Side-chain changes in a nanobody against a Hymenobacter dodecin domain protein

How do you grip a surface where greasy side chains sit among charged and polar ones? That is the problem on this dodecin domain-containing protein from Hymenobacter, where the site spans a helix, a loop and a strand. A binder has to cover the nonpolar parts without burying polar groups that then lack a partner.

Target sequence: MSTIKKVIEVLASSDKSFEDALQRALTEASTTVQGIKSIYIKDQSCRVRDNKIVEYRITAKISFEVMHRWEPTHAVSPAAAEAPHPSGSATSPENGGGYSG

Starting nanobody (VHH): QVQLQESGGGLVQAGGSLRLSCAASGTTSRIIIMGWYRQAPGKEREFVATILRSGSAKYADSVKGRFTISRDNAKNTVYLQMNSLKPEDTAVYYCAVIGRGKNIEMYWGQGTQVTVSS

A model of the two together, with the target as the first chain:
């Protein structure tokens, strides 16, 4: 079954480590959006001052699942389920897809 | 590929305690973050707690002071000690792991039911 996911991009930083920055990014995303499914690190970098690392930076893409029926028709045909029918309206029957994760 | 196995859920009266465990196996070359999320009936999955290898933990406001997360790095196992349980804590609790294989990936367990009766 396929689902729709949204992705947010989060910039996070830490004066301690990349791991702490990642934990902070995840925590913020988790309290801001629900349905978190995955996280991907897009970029990692450091800010340096006086020959010392003063900031660990990450850019993370965090996906979450949208509450979405795979079959989207709703304001439309109540029961066009069997033989193909003229679908002249702007709505379409629901169809399934794949989702893994 | 990481497989996660939760245990320790069950039925408990309000005010009681439970301890959840989650062991990670498979391709666990670098587990960075372990944690717990929960999903109550009719709601989306929500954050409960996470912990780094260093032991640094973060908690949702709703569980602070009542829940304690810990981990055993040698066993790749995370624990959630849940005290002073409330009916609002009733949910399926999911173990979550962020690990490094080729990429940073997030893995989920199948969940364990926690039911808190009044």
């Amino acid at each position: 079954m396929s689902t729709i996911k949204k992705v947010i991009e989060v910039l996070a930083s830490s004066d301690k480590s990349f791991e702490d920055a990642l934990q902070r990014a995840l925590t913020e995303a988790s309290t801001t959006v629900q349905g978190i499914k995955s996280i991907y690190i897009k970029d990692q970098s450091c800010r340096v001052r006086d020959n010392k690392i003063v900031e660990y930076r990450i850019t993370a893409k965090i996906s979450f699942e949208v509450m979405h029926r795979w079959e989207p028709t709703h304001a439309v045909s109540p029961a066009a389920a069997e033989a193909p029918h003229p679908s002249g309206s702007a709505t379409s029957p629901e169809n399934g897809g794949g989702y893994s994760g | 590929q990481v497989q996660l196995q939760e245990s320790g859920g069950g039925l408990v009266q309000a005010g009681g305690s439970l301890r959840l465990s989650c062991a990670a196996s498979g391709t666990t070359s670098r587990i960075i973050i372990m944690g717990w999320y929960r999903q109550a009936p009719g709601k989306e999955r929500e954050f409960v707690a996470t912990i780094l290898r260093s032991g640094s933990a973060k908690y949702a406001d709703s569980v602070k002071g009542r829940f304690t997360i810990s981990r055993d790095n040698a066993k790749n196992t995370v624990y959630l000690q849940m005290n002073s349980l409330k009916p609002e804590d009733t949910a399926v609790y999911y173990c979550a792991v962020i690990g490094r294989g080729k990429n940073i990936e997030m893995y989920w367990g199948q969940g364990t039911q926690v039911t808190v009766s009044s």

Every structure and binding outcome here is computed, and none comes from a measurement. Residues are numbered sequentially along each chain, without an antibody numbering scheme.

At the start, the binder's I32 and I33 (CDR1) and T50, L52, S56 and K58 (CDR2) face the target helix, as do framework residues Y37 and F47. In CDR3, binder I98, I104 and M106 reach the target strand. Each variant is compared with the parent, meaning the best design so far.

1. I33→Y + S56→Q renders the binder far less sticky in the prediction. In the parent, I33 sits against L22, Q23 and L26 of the target helix, and S56 has a backbone-mediated hydrogen bond to target Q23. Both replacements are bulkier, so crowding is plausible, but the variant has no reliable pose to inspect.

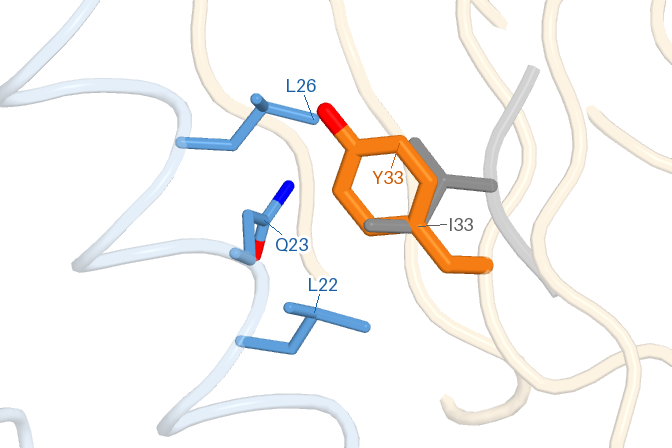
I33→Y beside target L22, Q23 and L26, with the old side chain gray, the new one orange and the target's residues blue. Each close-up shows one of several predicted models, with close polar atoms joined by dashes; the text counts only contacts that most of the models share.

2. For I33→P + S56→P, the predicted verdict is strongly destabilizing for binding. No credible complex emerges. Proline lacks a backbone NH and restricts the chain, so it could distort either loop where it meets target Q23.

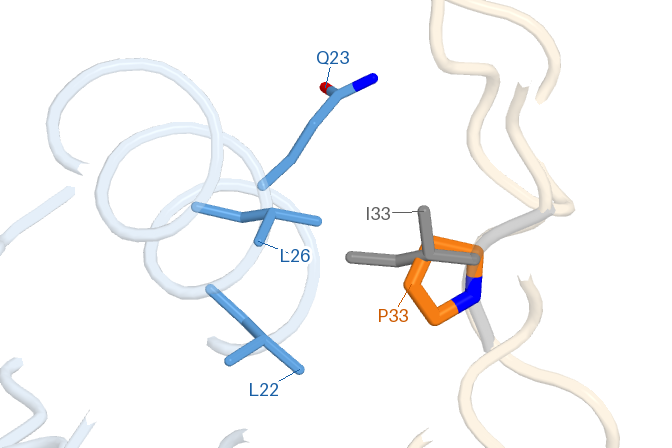
I33→P laid onto the parent's pose, with target L22, Q23 and L26.

3. S56→I + I104→Y, placed in the parent, shifts predicted binding favorably. In CDR3, I104 touched only target I41, whereas Y104 lies against L22, I39 and I41 and pairs its backbone with I39. The larger ring seems suited to spanning this nonpolar patch between helix and strand. Binder I56 keeps the bond to target Q23 and reaches K16.

The pose also moves: binder K58 gains a salt bridge to target D20, binder E44 a hydrogen bond to Q34, and binder T50 a contact with T27. The credit can't be divided between the changes, and both go into the new parent.

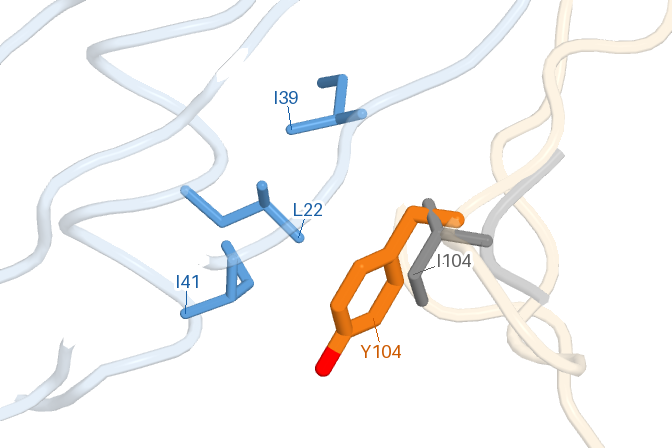
I104→Y with target L22, I39 and I41, the old binder laid onto the new pose.

4. With I33→L + Y104→G, the binder is expected to be much less sticky. Glycine removes the ring covering target L22, I39 and I41, while leucine alters the shape presented to the helix. Lost nonpolar packing is a reasonable guess, though the model can't place this binder with confidence.

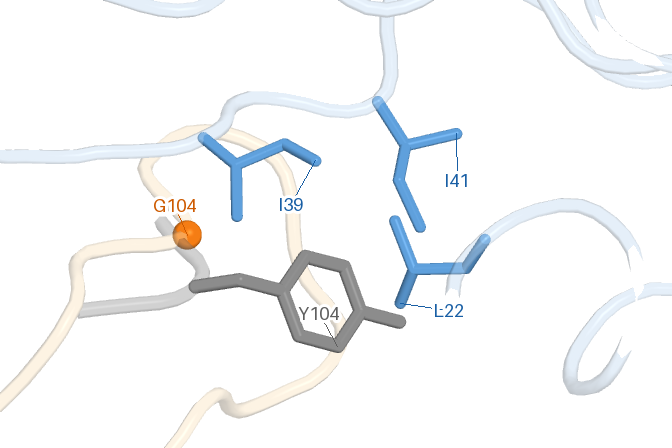
Y104→G beside target L22, I39 and I41.

5. Y104→W + E105→L comes out as strongly destabilizing for predicted binding. W104 still meets target L22 and I41 but loses both the packing and the backbone pairing with I39. Binder position 105 only grazes the strand before and after. The pose shifts, costing binder Y37 its packing on target S30, and binder E44 and R45 their hydrogen bonds to Q34. The indole may be too large to let the backbones meet.

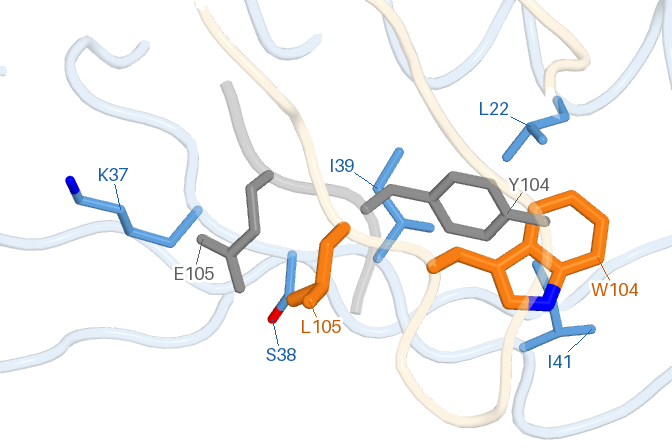
Y104→W + E105→L with target L22, K37, S38, I39 and I41.

6. Putting Y104→R + E105→Y into the parent moves predicted binding sharply the wrong way, leaving no trustworthy pose. Arginine would bring a charge to the nonpolar patch that Y104 covers. Tyrosine adds bulk where E105 only brushed target K37 and S38.

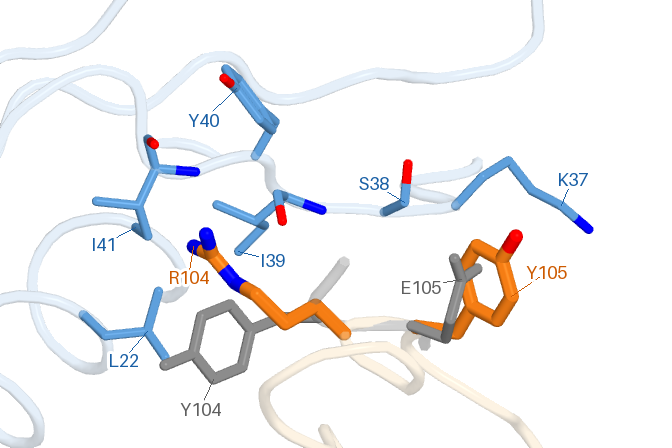
Y104→R + E105→Y laid onto the parent's pose, with target L22 and strand residues K37 to I41.

7. L52→H + N103→D leaves the modelled binder far less sticky. In the parent, L52 rests on target E19, D20 and Q23, and N103 in CDR3 rests on Y40. Polar residues have carbon stems too, and leucine may fit those better than histidine does, while aspartate would put a charge against an aromatic ring. Without a dependable pose, neither idea can be checked.

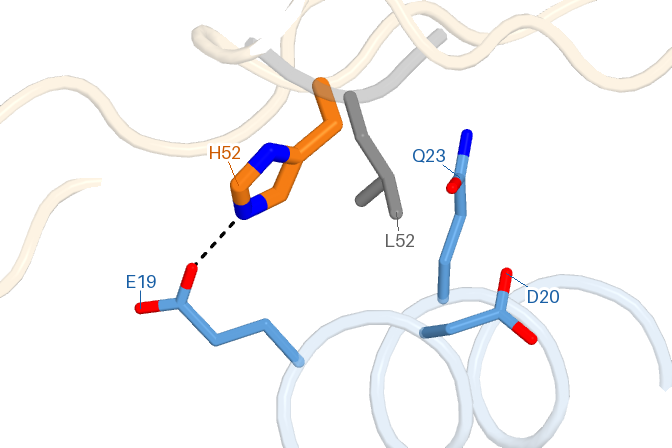
L52→H beside target E19, D20 and Q23.

8. The computed verdict on I32→L + Y104→D is a large loss of binding, with no convincing complex. Leucine reshapes the binder's contact with target E19. The more obvious chemical suspect is aspartate, which is short and costly to strip of water beside target L22, I39 and I41.

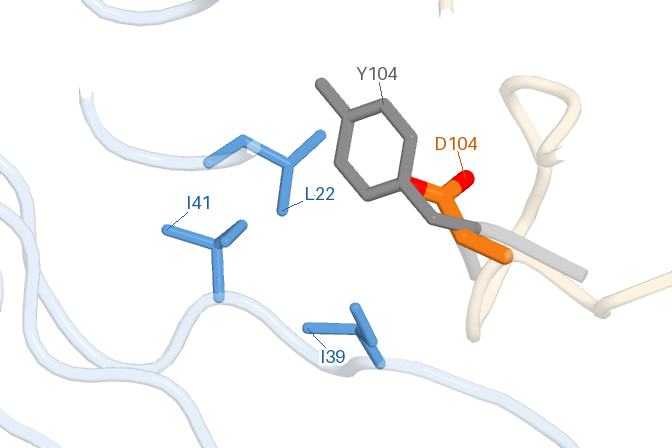
Y104→D laid onto the parent's pose, with target L22, I39 and I41.

9. In the parent, I33→Y + N103→R shifts predicted binding very unfavorably. The residues facing the target's helix and its Y40 both grow, and the docking becomes uncertain. Tyrosine at 33 has now fared badly with different partners, which suggests limited room without proving it.

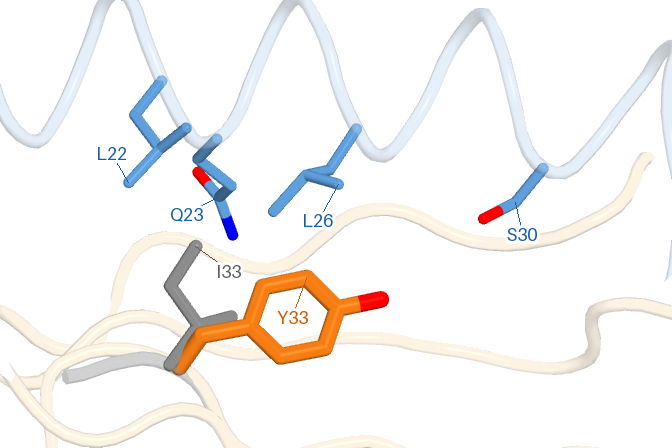
I33→Y with target L22, Q23, L26 and S30.

10. I33→A + N103→F is predicted to make the binder much less sticky. Alanine probably can't fill isoleucine's place against target L22, Q23 and L26. Phenylalanine could in principle stack on target Y40, but no reliable pose supports that.

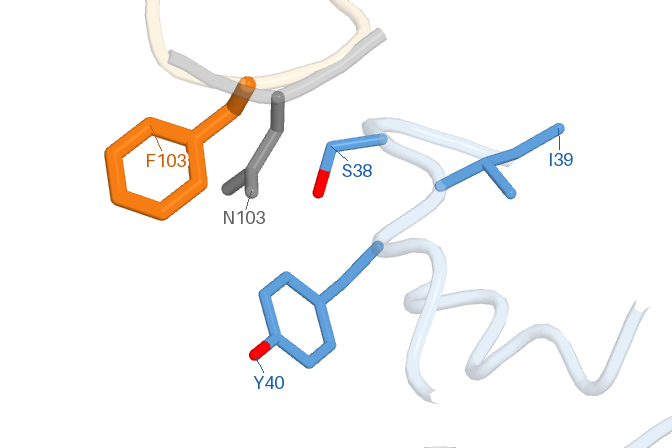
N103→F laid onto the parent's pose, with target S38, I39 and Y40.

11. T50→S + M106→W is judged heavily destabilizing for binding in the model, which finds no clear placement. The parent's T50 hydrogen-bonds to target Q23 and touches T27, and serine keeps its hydroxyl but drops its methyl. Binder M106 lies against target L26, I36 and K37 and pairs backbones with K37. A rigid indole may not fit where flexible methionine does.

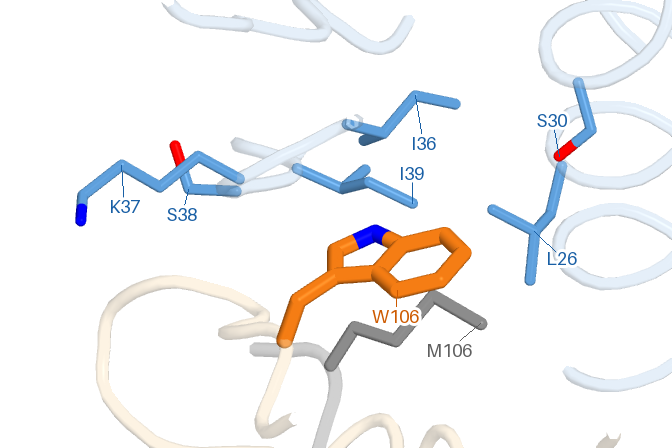
M106→W with target L26, S30 and I36 to I39.

12. Adding T50→E + A57→G to the parent pushes predicted binding well down. Glutamate would put a longer, charged group where threonine fits against target Q23 and T27. A57 only skims Q23, but glycine could loosen CDR2. The pose is too uncertain to tell these apart.

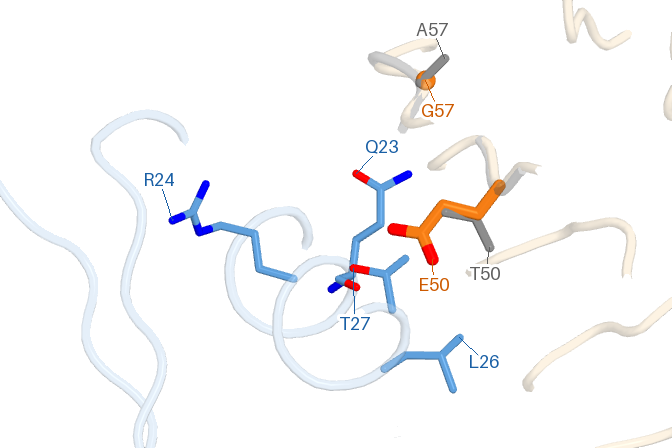
T50→E + A57→G laid onto the parent's pose, with target Q23, R24, L26 and T27.

13. I33→V + N103→H renders the binder less sticky in the prediction. H103 touches target Y40 as asparagine did. V33, however, loses target L22 and Q23 and only brushes L26 in a shifted pose. Although histidine may contribute, this suggests that even one carbon matters at 33.

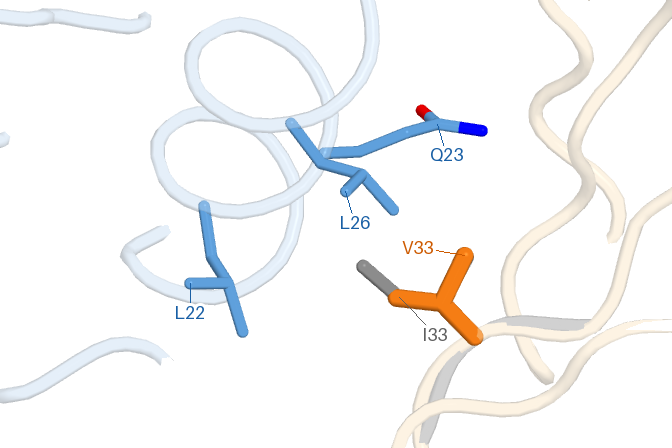
I33→V beside target L22, Q23 and L26.

14. For I32→V + I56→S, the predicted verdict is stabilizing for binding. V32 still meets target E19, and the restored S56 keeps the bond to Q23 while giving up K16. Binder E44 loses its hydrogen bond to target Q34, and binder T50 its contact with T27, so the contacts don't explain the gain. Both changes are carried forward, and the earlier I56 is evidently dispensable alongside V32.

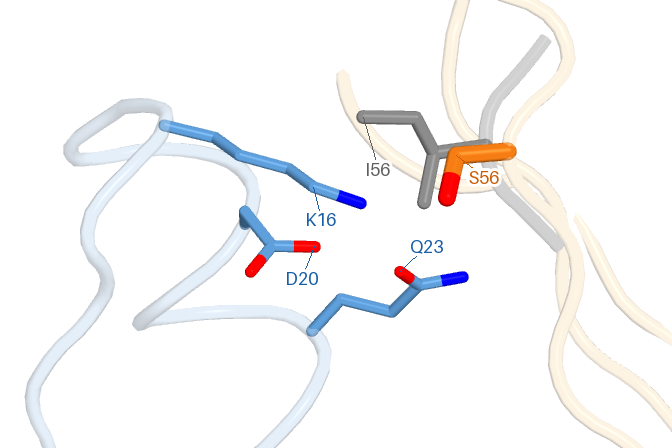
I56→S with target K16, D20 and Q23.

15. I98→L + N103→V, placed in that parent, moves computed binding in a favorable direction. Binder I98 was touching target L26, whereas L98 meets L22 and I39, in the patch beside binder Y104. V103 keeps target Y40 and adds S38, and binder T50 regains T27. Leucine's branching may suit this patch, and valine generally favors the extended backbone needed alongside a strand. Neither change is isolated, and the pair becomes the new parent.

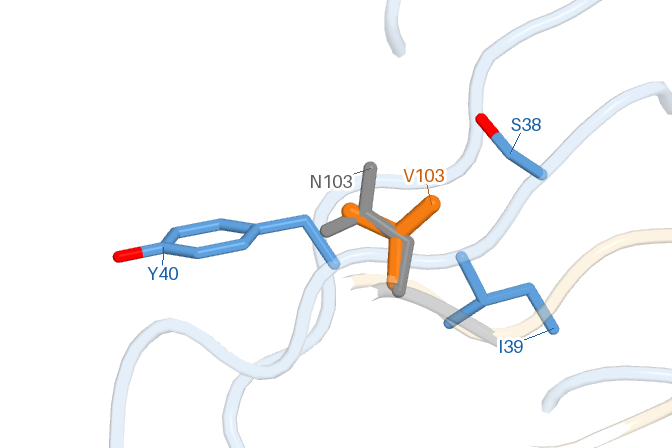
N103→V with target S38, I39 and Y40.

16. L52→Y + Y104→S makes the binder far less sticky by prediction, with no secure pose. In this parent, Y104 covers target L22 and I41 and pairs backbones with I39. Serine would leave much of that surface uncovered, while tyrosine at 52 might crowd target E19, D20 and Q23.

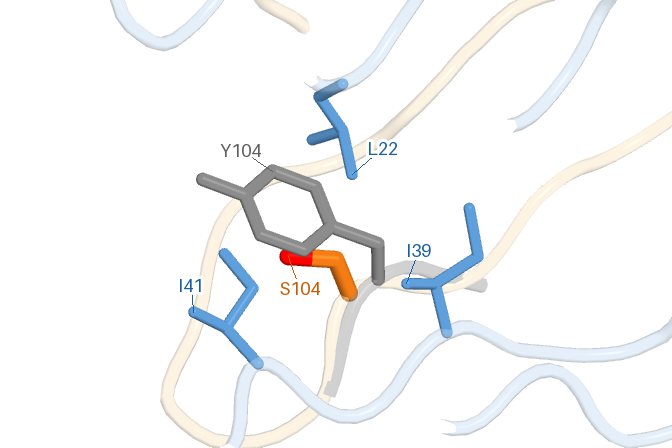
Y104→S beside target L22, I39 and I41.

17. I33→D + E105→W is expected to destabilize binding severely, and the complex is not reliably modelled. Aspartate would sit against target L22 and L26, which can't compensate a buried charge. Tryptophan adds bulk at a position that had little contact with the strand.

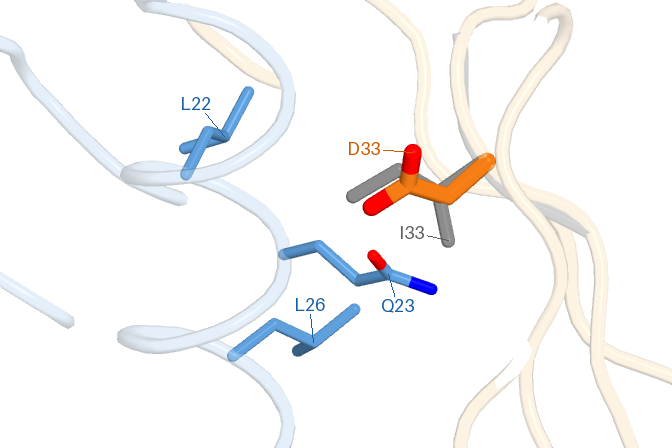
I33→D laid onto the parent's pose, with target L22, Q23 and L26.

18. Introducing L52→Y + L98→F shifts predicted binding strongly for the worse. Rings replace the binder leucines that face target E19, D20 and Q23 on one side and L22 and I39 on the other. Either might be too bulky, but there is no credible pose to show it.

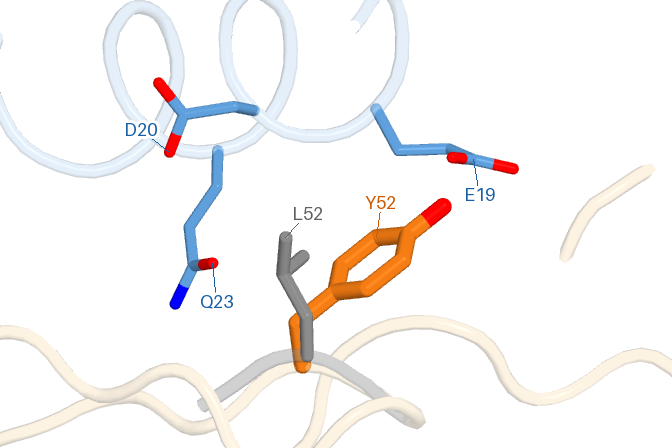
L52→Y beside target E19, D20 and Q23.

19. With A57→D + Y104→M, the modelled binder is less sticky. M104 touches target L22, I39 and I41 and keeps the backbone pairing with I39, while D57 only skims Q23, as alanine did. The contacts offer no clear explanation. Methionine's flexibility could be a cost, as could the added charge at 57.

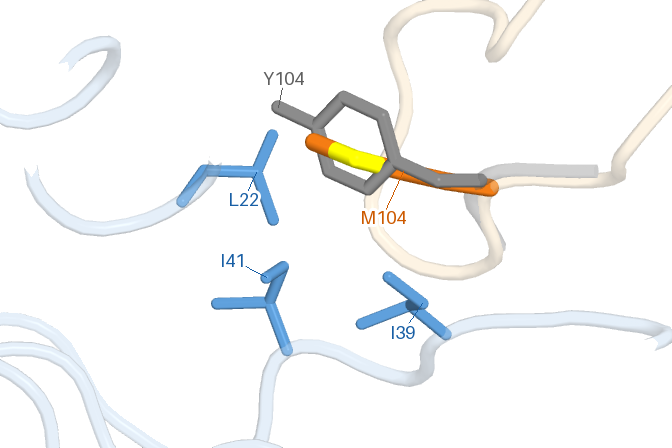
Y104→M with target L22, I39 and I41.

The best design is variant 15, which differs from the start by I32→V + I98→L + N103→V + I104→Y. Its predicted binding is far better than the starting design's, and its interface is modelled with confidence.

Final sequence: QVQLQESGGGLVQAGGSLRLSCAASGTTSRIVIMGWYRQAPGKEREFVATILRSGSAKYADSVKGRFTISRDNAKNTVYLQMNSLKPEDTAVYYCAVLGRGKVYEMYWGQGTQVTVSS

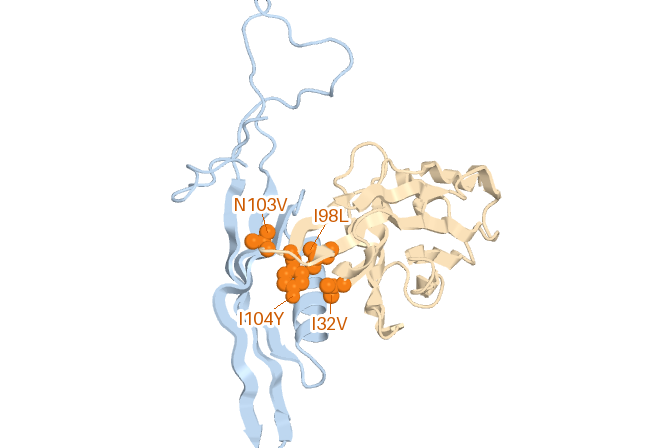
The final complex, with the target pale blue, the binder pale orange and side chains that differ from the start as orange spheres.

So what does this target want? Since the changes came in pairs, single-position preferences are inferences. Along the strand, the predictions favor backbone pairing of binder 104 with target I39 and binder 106 with K37. They favor nonpolar cover for target L22, L26, I39 and I41, supplied by tyrosine at 104, leucine at 98 and methionine at 106, with a compact valine at 103 against S38 and Y40.

On the helix, they favor isoleucine at binder 33, leucine at 52 and a small valine at 32. Polar partners complete the fit: binder T50 and S56 bond to target Q23, binder K58 pairs with D20, and framework Y37 and R45 bond to S30 and Q34.

The predictions argue against charged or tiny residues at 104 and against extra ring bulk at 52, 98, 104 or 106. Be wary of replacing binder I33 or T50 too, since every variant that did so is predicted to bind worse.